Side-chain changes in a nanobody against a putative transcriptional regulator

This site on a putative transcriptional regulator posed a mixed chemical problem. Glutamates and lysines lay among prolines, aromatic rings and exposed backbone, so a binder had to cover nonpolar surface while compensating polar groups for the water they lost. All structures and effects described here were computed, and remain plausible predictions that no measurement has confirmed.

Target sequence: MEIRTATEIGKCLSNQTRMQILEWLKEPEKNFPPHETLEHFNDGVCVTYIQEKAGLSQSTISTYLTNMEKCGLLISTRHGKWSYLKRNEEVIKQFTDFIS

Starting nanobody: EVQLVESGGGVVQPGGSLRLSCAASGFTLSSARNYWYRQAAGIERELIASIDRRGRTWYVDSVKGRFTISRDNSENTMYLQMNSLRAEDTGLYYCASFERDDDTGYLKDSYWGQGTLVTVSS

A model of the two together, with the target as the first chain:
């Protein structure tokens, strides 16, 4: 992992809510209600469920999740009109290896 | 005009029970996902329970087994039955309902009640 990439991840993690989102996604079936449409969490959690759990406006949550995806912490998968987000475990491991 | 009005808050001793109500007007509760949040002084608002359009329920661990969310579609009202209340359950309780925004893939701005105060004290 390059130092510039690690710096961008560090900037993204310097917010308590973005860190909390990453933690919730470790155990989607524990932390979120079941999906109504895509009845599994294999591709992650629907952004609407993340928004409701965080209690944030659409503009704030969309900025947060976009930043986390751009820095590589999250992977987005689209099913119909809805995006599903899961942890990018490879990038997370590379980051923790870099700083350890 | 969309309105959510909470009621049923009050003062209760530890171990006691309260039933909160959330009456909706201007939309149908069963067409959306419905939620209870609580906020203690100096703390961020916390999602504690939800009921989806299919009637499936979900609870945060701290209330699971003590609180029950339900919805009466004929009265367009949802409820939160709170049993075995503890001092840490003290706070303002809000109901909320969200509509999906198919164009953005997020929720629209949510509708919130003004809250009903629950105080658990001996």
């Amino acid at each position: 992992m390059e130092i510039r990439t690690a710096t961008e991840i560090g900037k993204c993690l310097s917010n308590q809510t973005r860190m909390q989102i990453l933690e919730w996604l470790k155990e989607p079936e524990k932390n979120f209600p079941p999906h109504e449409t895509l009845e599994h969490f294999n591709d992650g959690v629907c952004v609407t469920y993340i928004q409701e759990k965080a209690g944030l406006s659409q503009s704030t949550i969309s900025t947060y999740l976009t930043n986390m995806e751009k820095c590589g912490l999250l992977i987005s998968t689209r099913h119909g009109k809805w995006s599903y987000l899961k942890r990018n475990e490879e990038v997370i491991k590379q980051f923790t290896d870099f700083i350890s | 005009e969309v309105q959510l009005v909470e009621s049923g808050g009050g003062v209760v001793q530890p171990g006691g029970s309260l039933r909160l109500s959330c009456a909706a007007s201007g939309f149908t509760l069963s067409s959306a996902r419905n939620y209870w949040y609580r906020q203690a002084a100096g703390i961020e608002r916390e999602l504690i329970a939800s009921i989806d359009r299919r009637g499936r329920t979900w609870y945060v661990d701290s209330v699971k087994g003590r609180f029950t969310i339900s919805r009466d579609n004929s009265e367009n009202t949802m409820y939160l039955q709170m049993n075995s209340l503890r001092a840490e359950d003290t706070g303002l309780y809000y109901c909320a309902s969200f509509e999906r925004d198919d164009d953005t893939g997020y929720l629209k701005d949510s509708y919130w009640g003004q809250g009903t105060l629950v105080t658990v004290s001996s």

Residues are numbered sequentially along each chain, not by an antibody scheme. Each trial was compared with the baseline, the best design up to that point.

Trial 1 made Gly105→Asp in CDR3, where the glycine had grazed target Val47, Thr48, Lys81 and Trp82. The change was expected to leave affinity about the same and was not kept. The aspartate only brushed Trp82 and formed no salt bridge with Lys81, which may explain the indifference.

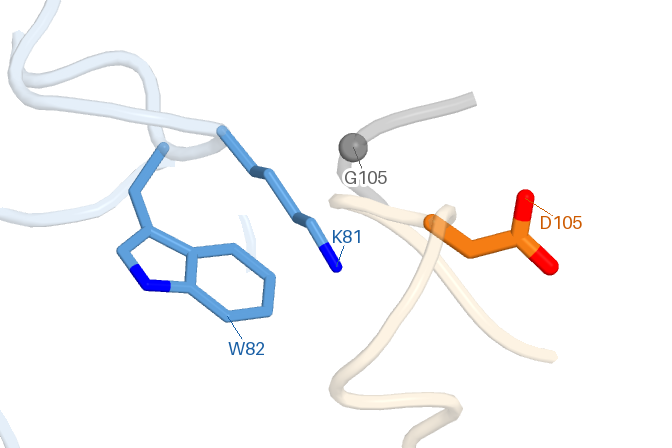
Gly105→Asp near target Lys81 and Trp82, with the old residue gray, the new one orange and target residues blue. The close-ups each come from a single predicted structure, whose polar contacts are dashed; the text counts only contacts that most of the models share.

Trial 2 made Arg100→Thr in CDR3, where the arginine had rested against target Trp82. Predicted binding was enhanced, and this became the baseline. Threonine packed against both Trp82 and target Thr48, and the backbone of binder Gly105 gained a hydrogen bond to Thr48. The shorter side chain probably let the loop settle closer.

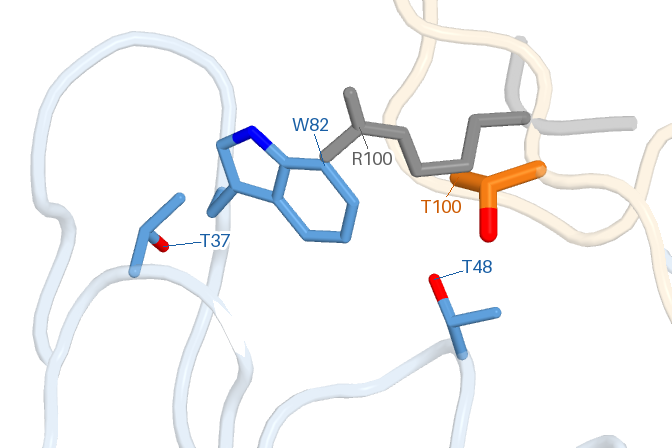
Arg100→Thr with target Thr37, Thr48 and Trp82.

Trial 3 combined Arg33→Pro, Trp58→Tyr and Gly105→Thr. In CDR1, Arg33 had formed salt bridges with target Glu36 and Glu52; in CDR2, Trp58 had covered target Asn31 through Pro34; and Gly105 had bonded to target Thr48. In the model, this looked like a downgrade. The pose shifted, proline offered no salt bridges, and tyrosine packed only on Pro34 while bonding to the target Glu29 backbone. Lost charge pairing and reduced coverage could both have contributed.

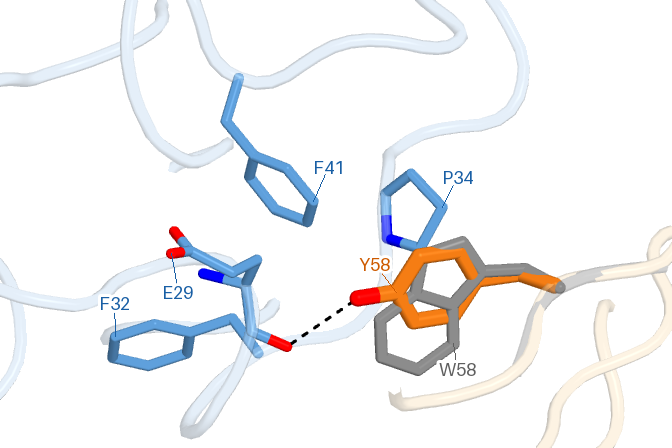
Trp58→Tyr, with the old binder laid onto the new pose, beside target Glu29, Phe32, Pro34 and Phe41.

Trial 4 combined Ser50→Val and Asp52→His in CDR2 with Thr104→Gln in CDR3. The aspartate had sat against target Glu36 despite their like charges, while the serine and threonine had skimmed target Pro33 and Lys81, respectively. Predicted binding was far inferior to the baseline. No reliable pose emerged, so contacts could not identify the cause.

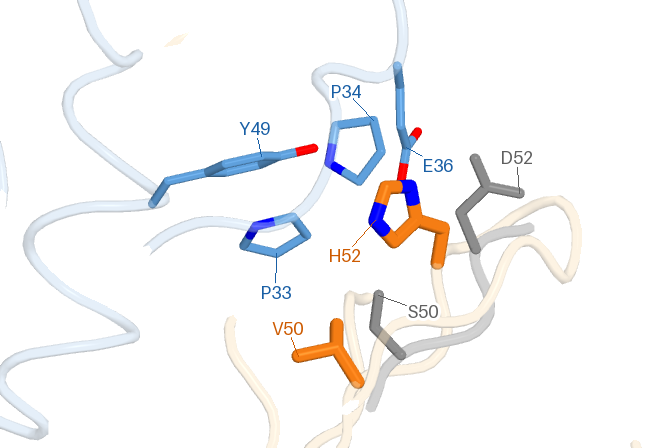
Asp52→His and Ser50→Val with target Pro33, Pro34, Glu36 and Tyr49.

Trial 5 made Phe98→Leu in CDR3, where the ring had lain against target Glu52. This was expected to lower affinity. Leucine still touched Glu52, but binder Arg33 lost its salt bridge to that residue, suggesting a local rearrangement.

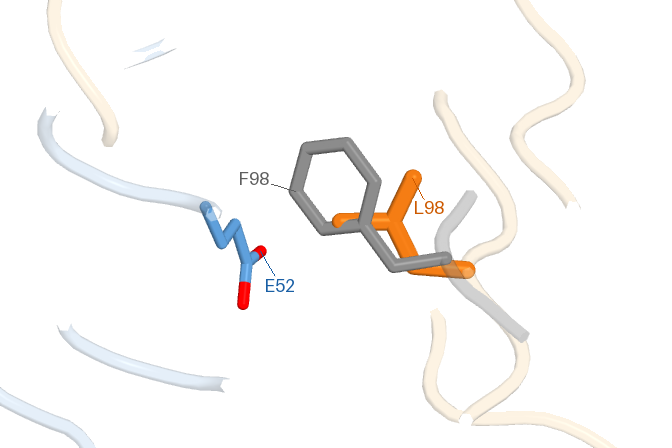
Phe98→Leu beside target Glu52.

Trial 6 combined Asp52→Arg, Arg53→Ile and Asp102→Glu. Binder Asp52 had touched target Glu36, its CDR2 neighbor Arg53 had formed a salt bridge with that glutamate, and Asp102 in CDR3 had grazed target Lys81 and Trp82. With these applied, modelled binding was greatly reduced. The new arginine paired with target Glu39 and the new glutamate with Lys81, but Glu36 lost its salt bridges to binder positions 33 and 53. The new pairs apparently could not compensate.

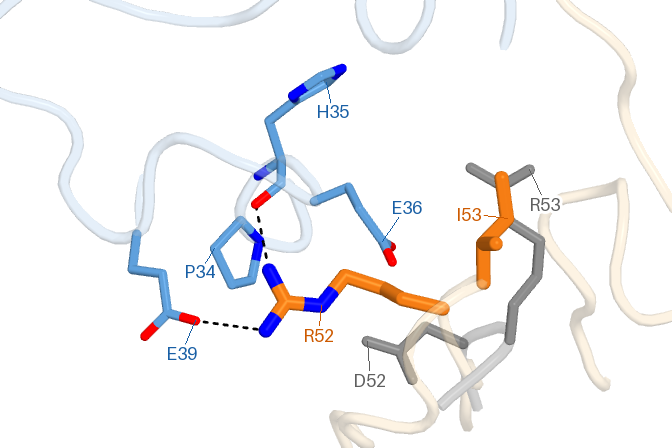
Asp52→Arg and Arg53→Ile with target Pro34, His35, Glu36 and Glu39.

Trial 7 combined Asp52→His, Trp58→Phe and Tyr106→Asp. The first two positions had met target Glu36 and the Asn31 to Pro34 stretch, while Tyr106 in CDR3 had packed against target Val47, Gln58, Ile61 and Ser62. The computed result was a large downgrade. Histidine contacted target Pro33 and Tyr49, and phenylalanine preserved the tryptophan's packing, but Asp106 hardly reached the target. Losing the tyrosine ring was a plausible, though not isolated, cause.

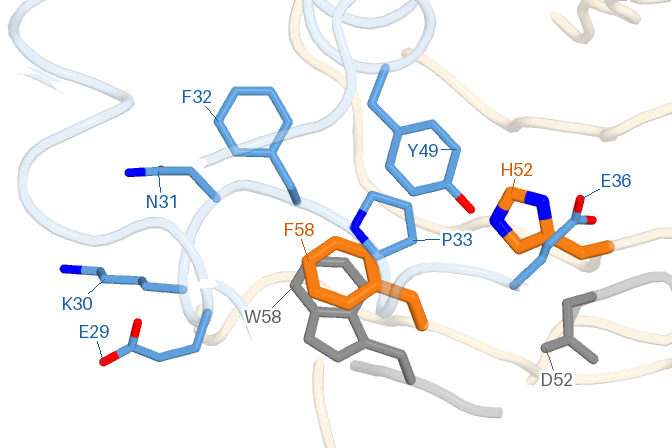
Trp58→Phe and Asp52→His with target Glu29 through Pro33, Glu36 and Tyr49.

Trial 8 made Phe98→Asn, again removing the ring beside target Glu52. Predicted binding was on par with the baseline, which stayed unchanged. Asparagine scarcely touched Glu52, which gained a hydrogen bond from binder Tyr37 while losing one from binder Tyr35 and its salt bridge with Arg33. Since that bridge also vanished with leucine, its loss alone did not explain trial 5.

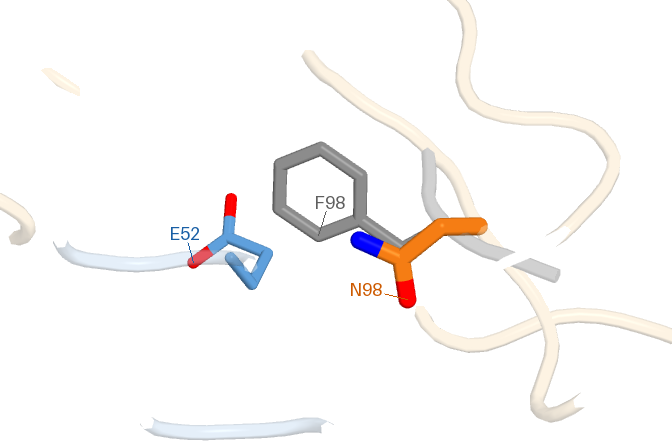
Phe98→Asn beside target Glu52.

Trial 9 made Leu107→Ile in CDR3. Leucine had packed against the target helix at Thr48, Gln51 and Glu52, with its backbone bonded to Gln51. The change was expected to raise affinity and was carried forward. Isoleucine touched the same residues without that bond, while binder Arg33 gained a hydrogen bond to Thr48, and Trp58 one to the target Lys30 backbone. Other contacts were lost, leaving the reason unclear.

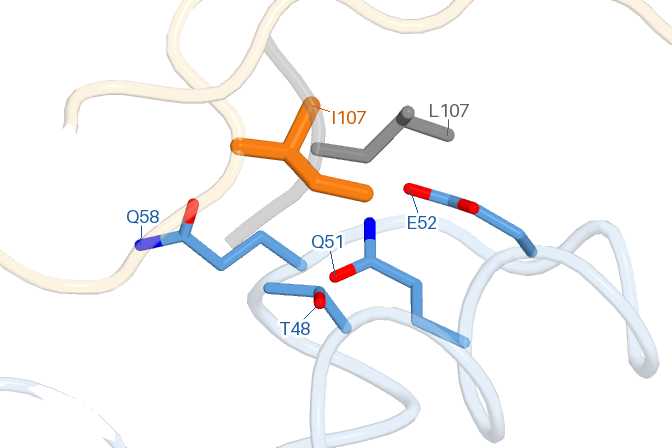
Leu107→Ile with target Thr48, Gln51, Glu52 and Gln58.

Trial 10 combined Tyr35→Arg in CDR1 with Phe98→Asn and Tyr106→Trp. Tyr35 had hydrogen-bonded to target Glu52, Phe98 had leaned on it, and Tyr106 had touched target Gln58. Together, the changes sharply reduced predicted binding. Arginine and asparagine both bonded to Glu52 and tryptophan packed broadly, but binder Arg53 lost its packing and backbone bond to target Glu36. Local gains may have cost fit elsewhere.

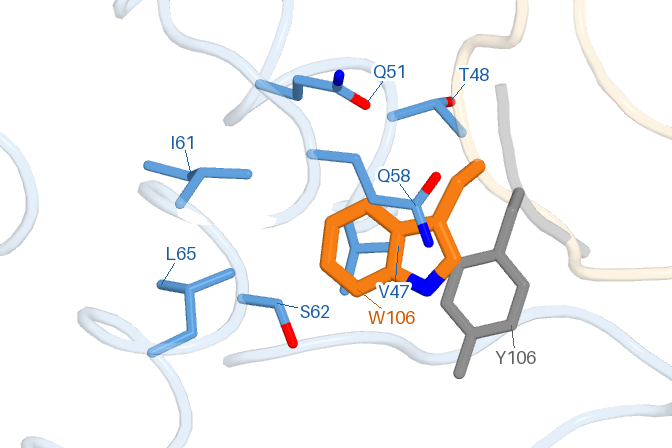
Tyr106→Trp with target residues including Val47, Gln58, Ile61 and Ser62.

Trial 11 made Arg53→Gln, where the arginine had held target Glu36 through packing, a salt bridge and a backbone hydrogen bond. In the model, this looked like a severe downgrade. Glutamine made only glancing contact with Glu36, suggesting that the long, positive side chain had anchored CDR2 to this acidic loop.

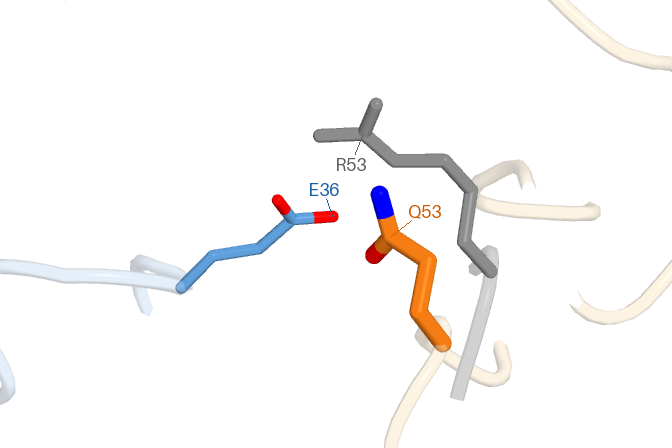
Arg53→Gln beside target Glu36.

Trial 12 made Tyr35→Leu, where the tyrosine had both packed against and hydrogen-bonded to target Glu52. This left the nanobody far inferior to the baseline in predicted binding. Leucine retained the packing, but binder Arg53 loosened its hold on target Glu36. Covering a carboxylate with a side chain unable to bond to it was probably costly.

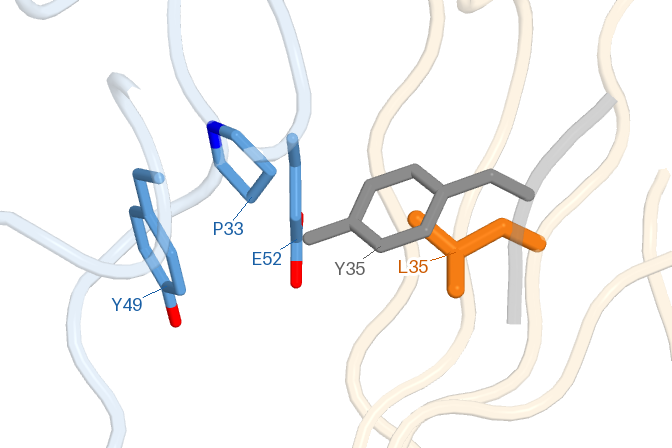
Tyr35→Leu with target Pro33, Tyr49 and Glu52.

Trial 13 combined Tyr35→Lys, Arg56→Thr and Ile107→Asn. Tyr35 had bonded to target Glu52, Arg56 in CDR2 had met target Pro34 and the His35 backbone, and Ile107 had rested on target Thr48, Gln51 and Glu52. The set was expected to raise affinity and became the baseline. Lysine formed a salt bridge with Glu52, asparagine hydrogen-bonded to Gln51 and Glu52, and threonine merely brushed Pro34. The polar face of the helix seemed better matched.

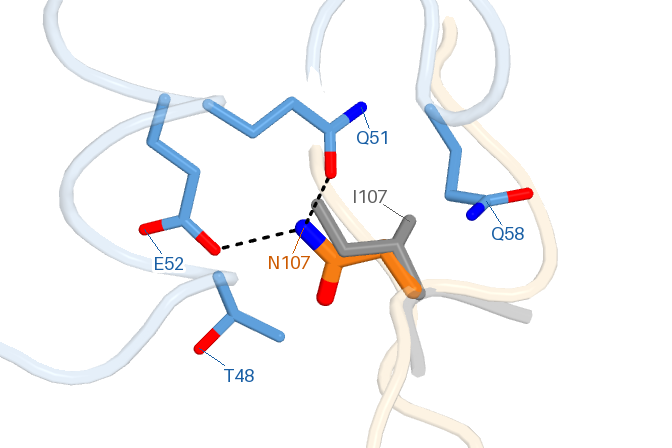
Ile107→Asn with target Thr48, Gln51, Glu52 and Gln58.

Trial 14 made the reversal Lys35→Tyr, where lysine had paired with target Glu52. With tyrosine restored, predicted binding fell steeply. A neutral hydrogen bond replaced the salt bridge, and binder Trp58 and Asp61 lost their bonds to target Lys30. Lysine's charge pairing probably mattered in this background.

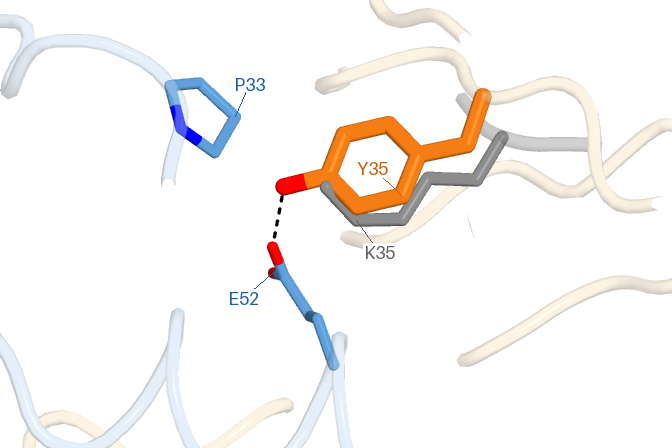
Lys35→Tyr with target Pro33 and Glu52.

Trial 15 made the reversal Asn107→Ile, where asparagine had touched target Thr48 and bonded to Gln51 and Glu52. The calculation showed a large downgrade. Isoleucine packed against the latter two but hydrogen-bonded only through its backbone, to Gln51. Although isoleucine had outranked leucine earlier, an amide apparently suited this position better with binder Lys35 and Thr56 present.

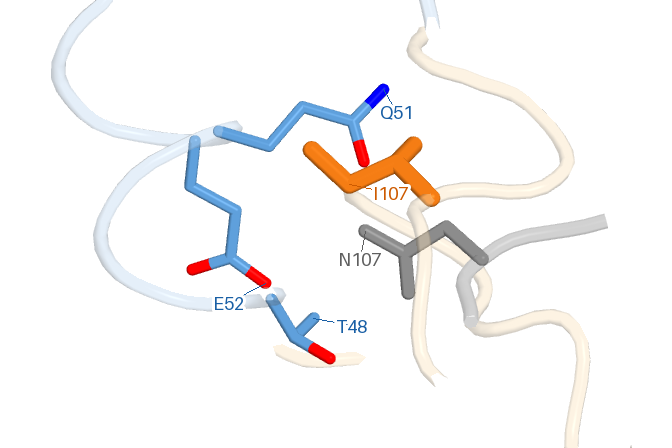
Asn107→Ile with target Thr48, Gln51 and Glu52.

Trial 16 made Lys35→Arg, where lysine had combined packing and a salt bridge at target Glu52. Predicted binding was far inferior to the baseline. Arginine kept the bridge but not the packing, and binder framework residues Arg45 and Leu47 lost contacts with target Gly55 and Lys53, respectively. Charge alone seemed insufficient, perhaps because the broader guanidinium group fitted poorly.

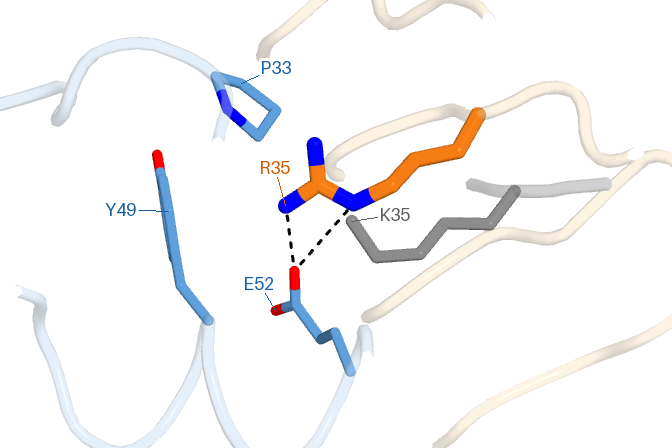
Lys35→Arg with target Pro33, Tyr49 and Glu52.

The best design overall came from trial 13 and carried Tyr35→Lys, Arg56→Thr, Arg100→Thr and Leu107→Asn relative to the start. It was predicted to bind far better than the starting nanobody, with a confidently modelled interface.

Final nanobody: EVQLVESGGGVVQPGGSLRLSCAASGFTLSSARNKWYRQAAGIERELIASIDRRGTTWYVDSVKGRFTISRDNSENTMYLQMNSLRAEDTGLYYCASFETDDDTGYNKDSYWGQGTLVTVSS

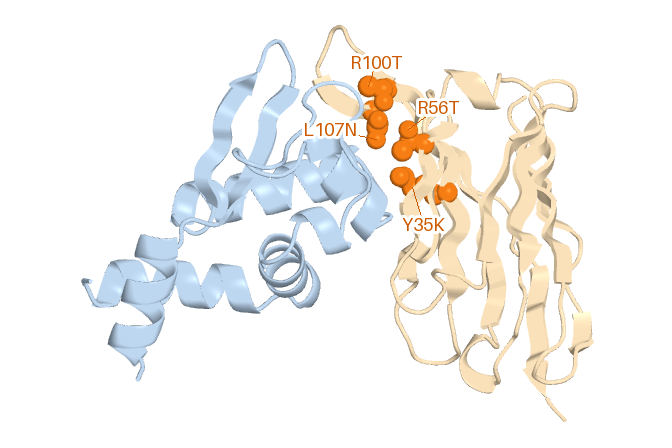
The whole final complex, with the target pale blue, the binder pale orange and side chains that differ from the start as orange spheres.

The predictions favored a binder that supplied well-fitted partners for target Glu36 and Glu52. Binder Arg33 bridged both, Arg53 held Glu36, and Lys35 paired with Glu52, while Asn107 hydrogen-bonded to Glu52 and target Gln51. Single changes supported Arg53, Lys35 and Asn107, as well as a compact threonine at binder position 100 beside target Trp82. Aromatic rings at binder positions 58 and 106 covered the target around Pro33 and around Val47 and Gln58, although these positions, like Arg33, were changed only in combinations.

The predictions disfavored glutamine in place of the positive charge at binder position 53, leucine or arginine at 35, and leucine at 98. Once Lys35 and Asn107 were both present, returning either to its previous residue was costly. Every combination that replaced binder Asp52 also fared far worse, so its apparent charge conflict with target Glu36 was not, by itself, good reason to change it.